# A nanobody against an S4 domain-containing protein

An aspartate sits in a loop of the target, an RNA-binding S4 domain-containing protein from Lactobacillales, a few residues ahead of a run of arginines and lysine. The site therefore presents both charges to the binder, a 117-residue nanobody. All structures here are computed, and each change in binding is a model's prediction for that variant rather than a measurement.

Target sequence: MFNNENEGWILKQQVILETEFMTLGQMLKETTVIGSGGQAKWYLAENTVLVDGEPENRRGRKLYPGMMIEVPDVGTFFMVKKGKVNNEAE

Starting nanobody: QVQLQESGGGLVQPGGSLRLSCAASGFTLSSRPLRWYRQAPGEEREFVAFISKSGDVTNYADSVKGRFTISRDNGKNTLYLQMNSLKPEDTAVYFCVAEDRSDNLSWGQGTQVTVSS

Numbering runs sequentially along each chain, not by an antibody scheme. The aspartate is the target's D52, followed by G53 and E54, then the basic R58, R61 and K62, then Y64, P65 and a strand carrying G66, M67 and M68. At the start, binder R35 forms a salt bridge with D52, while E99 and D103 in CDR3 pair with the target's R61 and R58. Each mutant is made from the parent sequence, the best design so far, and compared with it.

## The acidic loop and its surroundings

In our computational screen, P33R is predicted to strengthen binding. The CDR1 proline has no lasting contact with the target, whereas arginine forms salt bridges with the target's D52 and E54. These appear to outweigh its closeness to the target's positive R61 and the loss of a salt bridge between binder E43 and target K84. Binder F47 also gains contact with target P65. This mutant becomes the parent sequence.

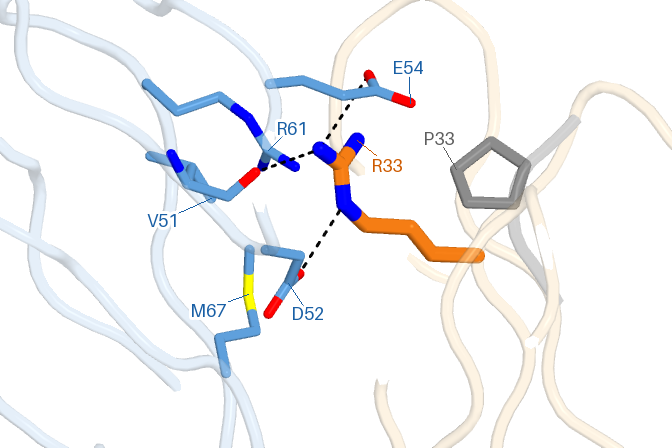
P33R near the target's D52, E54 and R61, with the old side chain in gray, the new one in orange and target residues in blue. Throughout, dashed lines are the polar contacts of just the one model drawn; the text counts only contacts that most of the models share.

Our model estimates that K53R, N59I and L105N together sharply diminish binding. In the parent sequence, binder K53 grazes target E54, N59 hydrogen-bonds to the backbone of target G66, and L105 rests on target Y64. Isoleucine cannot make that hydrogen bond, and asparagine offers the ring less nonpolar surface. The mutant has no reliable pose, however, and no swap can be singled out. None is kept.

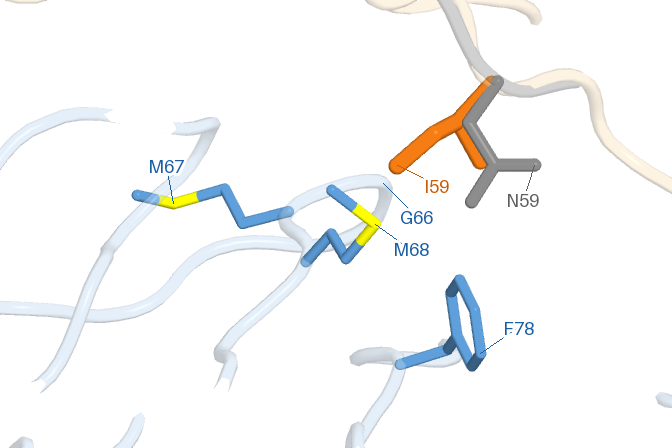
N59I, laid onto the earlier pose, near the target's G66, M67, M68 and F78.

After R35V, the binder is expected to bind far more loosely. In this parent sequence the CDR1 arginine lies against target M67, and in the starting design it pairs with D52. Valine is short and uncharged, so it probably serves neither role, though the model cannot place this mutant with confidence. R35 stays.

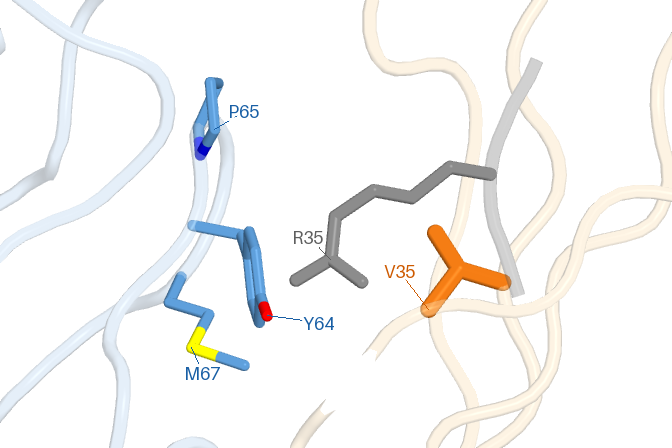
R35V near the target's Y64, P65 and M67.

## CDR2 between the loop and the strand

The screen predicts that N59R strengthens binding. Arginine keeps the asparagine's hydrogen bond to the backbone of target G66, adds a salt bridge with D52 and lies against M68. Its length and charge seem to let it serve both loop and strand, although binder F47 loses its contact with target P65. The swap is carried forward.

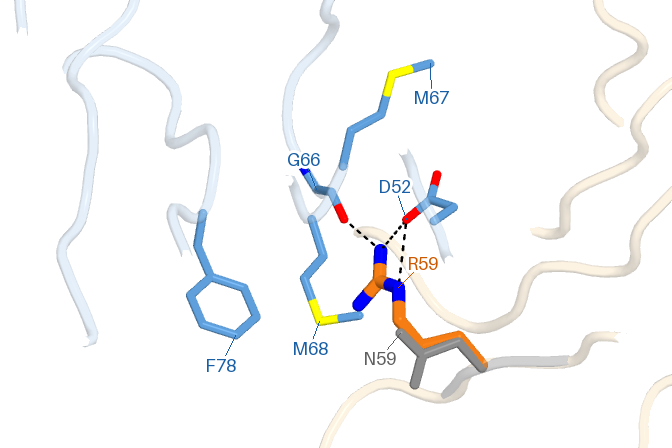
N59R, with the old binder laid onto the new pose, near the target's D52, G66 and M68.

By our model's estimate, S52N and V57I together boost binding. Binder S52 only rests against target E54, while asparagine also hydrogen-bonds to it. Binder V57 covers target G53, and the larger isoleucine reaches E54 as well. Either could account for the gain, and both enter the parent sequence.

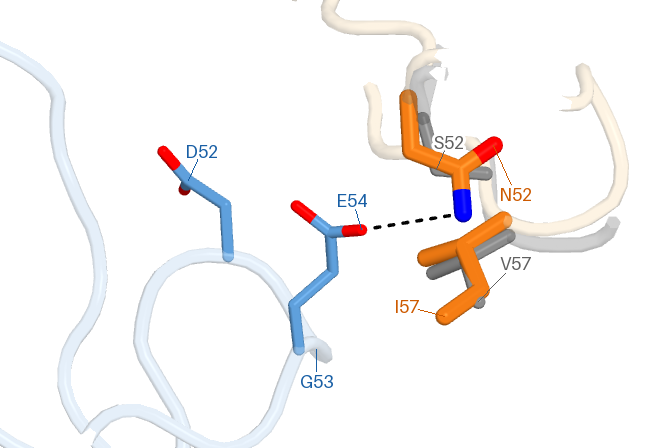
S52N and V57I beside the target's D52, G53 and E54.

With N52F, the predicted binding is far looser. Phenylalanine cannot replace the hydrogen bond from binder N52 to target E54, and it would set a bulky ring beside a carboxylate. That is a plausible cause, but there is no dependable pose to check it against. The parent sequence keeps N52.

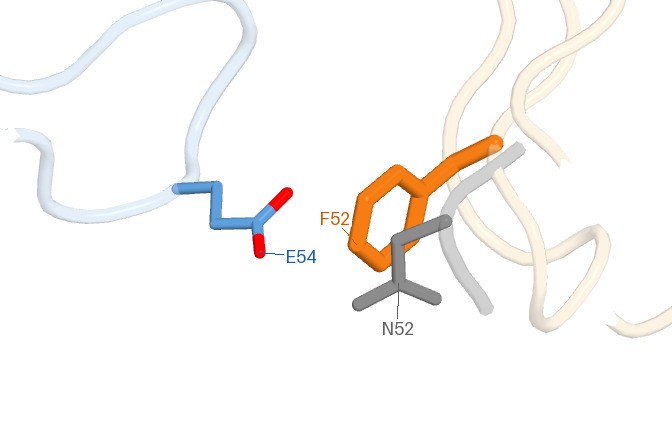
N52F beside the target's E54.

## CDR3, CDR1 and the charged loops

In the screen, D103G with N104P is predicted to weaken binding greatly. Binder D103 forms a salt bridge with target R58, lies against R61 and K62, and makes hydrogen bonds involving the backbone at K62 and Y64. Binder N104 hydrogen-bonds to K62. The swaps remove both polar side chains and may reshape CDR3, and no convincing pose emerges. Their effects cannot be separated, and both are dropped.

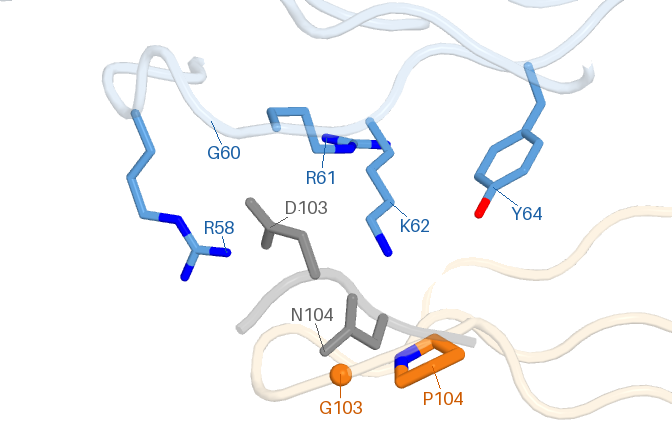
D103G and N104P near the target's R58, R61, K62 and Y64.

Our model estimates that R33N diminishes binding. The arginine now pairs with target E54, which the shorter, neutral asparagine hardly reaches. Binder D103 also loses its hydrogen bond to the backbone of target K62. Removing a positive charge from near the target's R58 and R61 apparently does not repay these losses, so R33 remains.

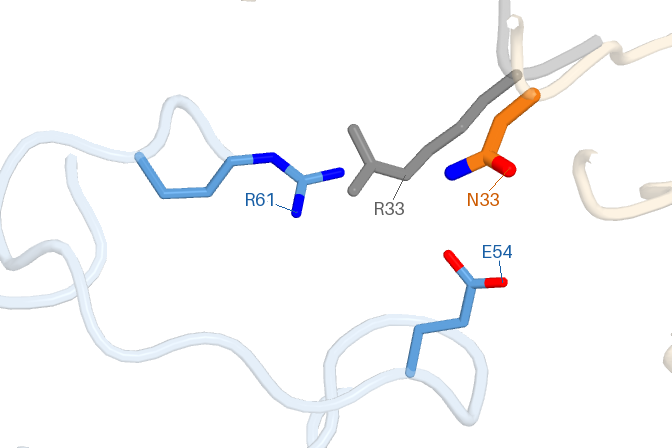
R33N near the target's E54 and R61.

After N104D, the binder is expected to bind about as before. The asparagine's hydrogen bond to target K62 becomes a salt bridge. The added charge may gain little because it costs more to draw away from water. The parent sequence is unchanged.

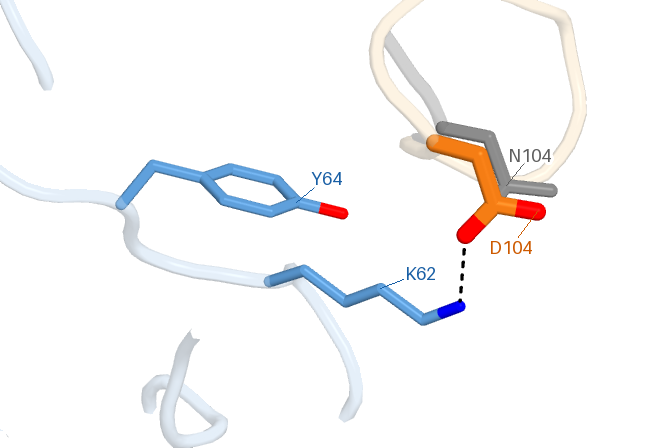
N104D beside the target's K62 and Y64.

The screen predicts that I57L leaves binding essentially unchanged. Isoleucine touches the target's G53 and E54, and leucine touches only G53. This suggests that the contact between binder position 57 and E54 counts for little. I57 is retained.

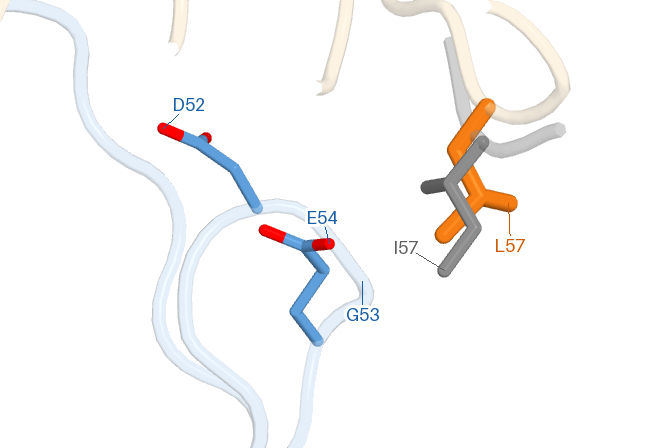
I57L near the target's D52, G53 and E54.

Our model estimates that R33M sharply diminishes binding. Methionine is long enough to lie against target E54 but cannot form the salt bridge, and binder D103 again loses its hydrogen bond to the K62 backbone. Together with R33N, this points to charge, beyond reach alone, as the arginine's contribution. The contacts do not explain why methionine fares worse than asparagine. R33 stays.

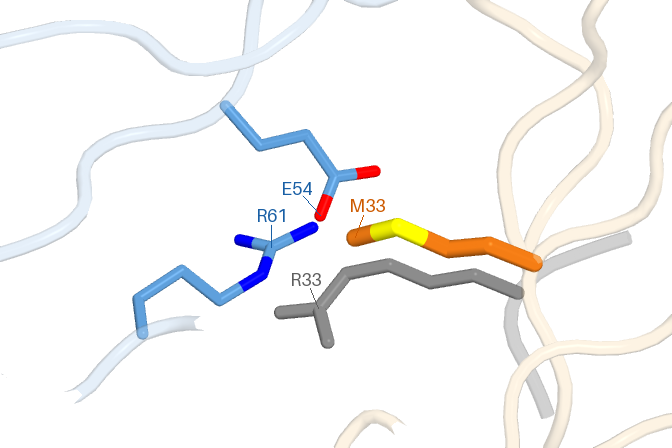
R33M near the target's E54 and R61.

## Around the target's D52 and Y64

After F50H, R59K and S102W, the binder is predicted to bind far more loosely. Histidine rests on target D52 as the phenylalanine does, and binder position 102 only brushes target K62 with either residue. The clearest change is at binder position 59. Lysine still touches D52, but its salt bridge is with target E70, and the contacts with G66 and M68 disappear. Lysine may be a poor substitute for arginine's broad guanidinium group, although this mutant does not isolate it. All three swaps are discarded.

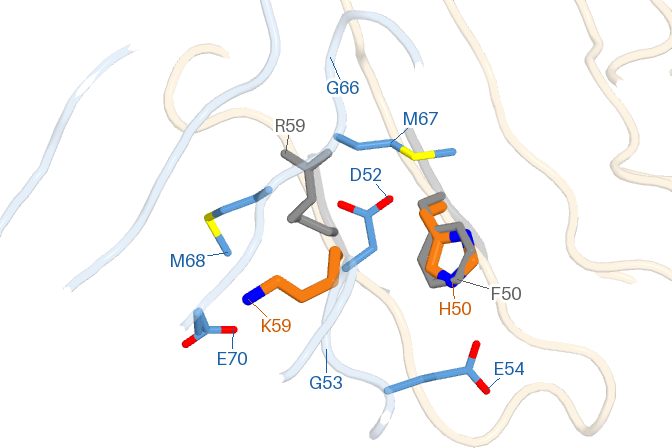
R59K and F50H near the target's D52, G66, M68 and E70.

In our screen, R35Y is predicted to weaken binding greatly. Here the arginine both pairs with target D52 and lies against M67. Tyrosine keeps only the M67 contact, and a new contact between binder E44 and target K84 does not compensate. With valine also faring badly, the position seems to need its positive charge, even close to target R61. R35 is kept.

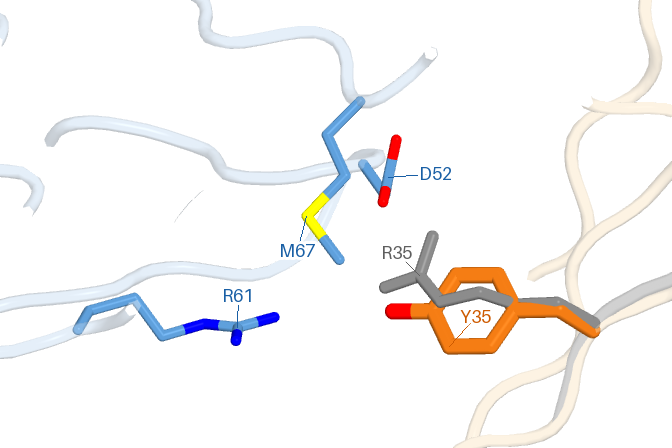
R35Y near the target's D52, R61 and M67.

Our model estimates that N104Q with L105I strongly diminishes binding. Glutamine loses the asparagine's hydrogen bond and merely skims the target's K62 and Y64, while isoleucine still sits on Y64. Binder D103 loses its bond to the K62 backbone, and binder I57 loses contact with target G53. Small changes in length and branching may disturb how CDR3 sits, but either swap could be responsible. Neither is adopted.

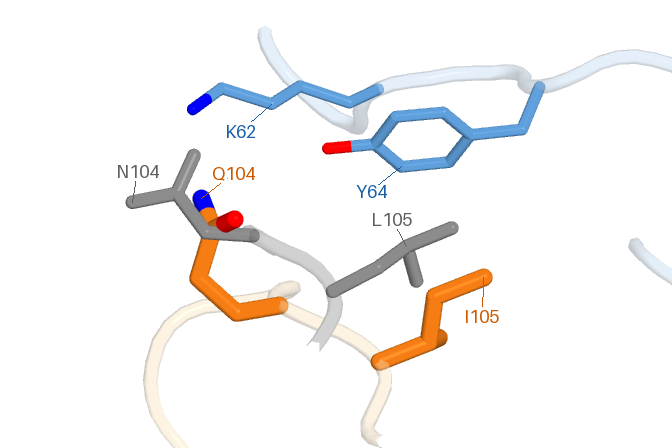
N104Q and L105I beside the target's K62 and Y64.

With R33H, F50H and R59T, binding is expected to be far looser. The pose shifts, and both arginines' salt bridges to the target's acidic loop are gone. Binder H33 makes only glancing contact. T59 keeps the hydrogen bond to target G66 and touches F78 instead of M68. H50 and N52 gain hydrogen bonds to target D52, but binder Y37 loses its bond to the P65 backbone and R35 leaves M67. The new neutral bonds seem a poor exchange for the charge pairs, and the parent sequence stands.

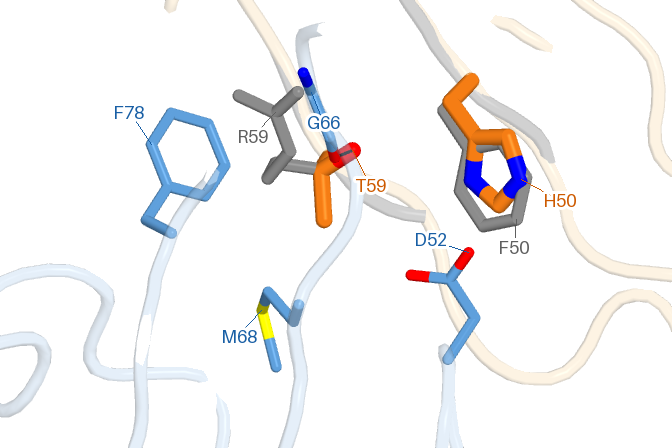
R59T and F50H, with the old binder laid onto the new pose, near the target's D52, G66, M68 and F78.

## CDR3 beside the target's K62 and Y64

The screen predicts that K53R, S102N and L105W together strengthen binding. Binder position 53 has no persistent target contact before or after, and position 102 still only grazes target K62. Tryptophan keeps the leucine's contact with target Y64 and extends to M67, which binder R35 no longer touches. A broad ring suits this aromatic and nonpolar patch, making L105W the likeliest contributor, though it is not tested alone. All three swaps join the parent sequence.

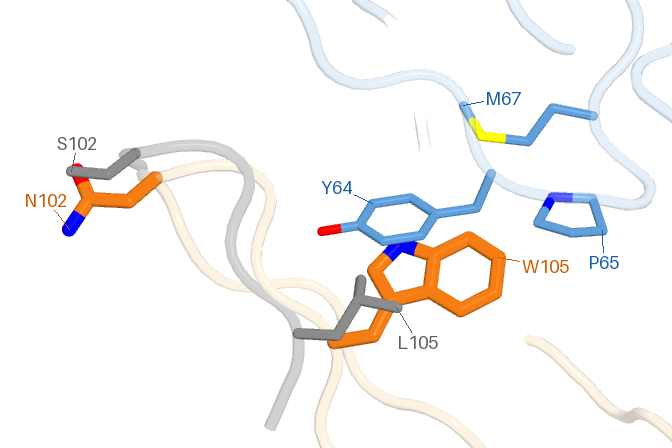
L105W and S102N, with the target's Y64, P65 and M67.

By our model's estimate, N102W does not appreciably change binding. Both residues make only marginal contact with target K62, so the larger ring finds little to cover. This also suggests that S102W was not the main problem in the mutant with F50H and R59K. N102 stays.

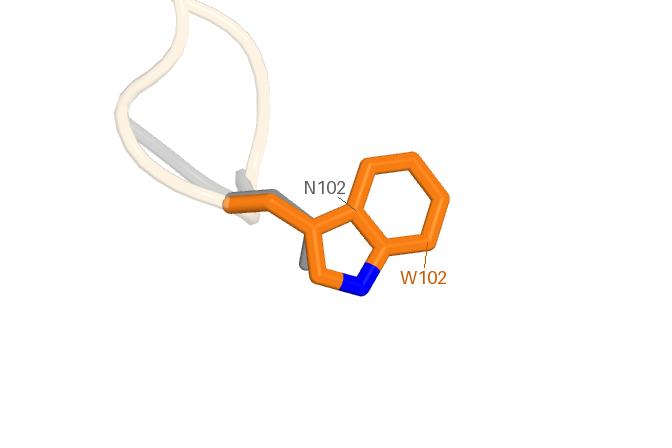
N102W, with no target residue close enough to be drawn.

After N104D in this newer parent sequence, the binder is expected to bind much as before. Again a hydrogen bond to target K62 turns into a salt bridge, with no clear gain. Either short polar side chain seems adequate, and N104 is retained.

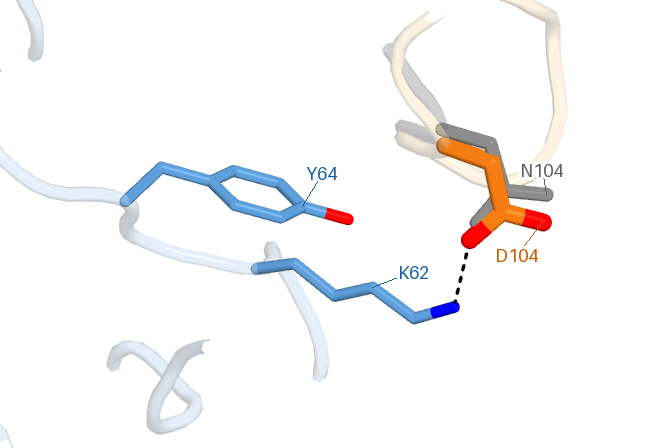
N104D next to the target's K62 and Y64.

## The whole interface

The best design carries P33R, S52N, K53R, V57I, N59R, S102N and L105W. It is predicted to bind far better than the starting nanobody, and its modelled interface is confident.

Final nanobody: QVQLQESGGGLVQPGGSLRLSCAASGFTLSSRRLRWYRQAPGEEREFVAFINRSGDITRYADSVKGRFTISRDNGKNTLYLQMNSLKPEDTAVYFCVAEDRNDNWSWGQGTQVTVSS

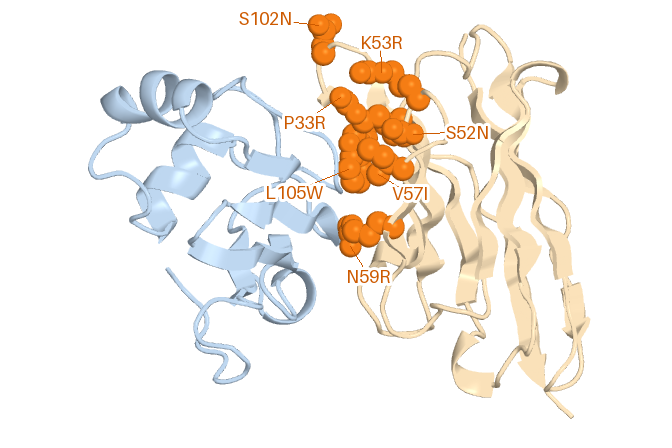
The final complex, with the target in pale blue, the binder in pale orange and the side chains that differ from the start as orange spheres.

The predictions favor a binder that answers each charged part of the target with the opposite charge. On the acidic side, they favor arginines at binder positions 33, 35 and 59, with R33 pairing with target E54 and the other two with D52. R59 also reaches the target's G66 backbone and M68. A small polar residue such as asparagine at binder position 52 suits E54, and either isoleucine or leucine at 57 covers G53.

On the basic side, the modelled interface relies on binder E99 and D103 facing the target's R58 and R61, with asparagine or aspartate at 104 for K62. Tryptophan at 105 appears to suit the target's Y64 and M67. Binder Y37, F47, F50 and E44 support the interface at target P65, G66, D52 and K81, respectively, though none is varied alone. Position 102 seems tolerant.

The predictions argue against neutral replacements for R33 or R35 and against a bulky nonpolar ring at binder position 52. Replacing R59 with lysine or threonine, or altering D103 and N104 together, also looks risky, although that evidence comes only from combined swaps.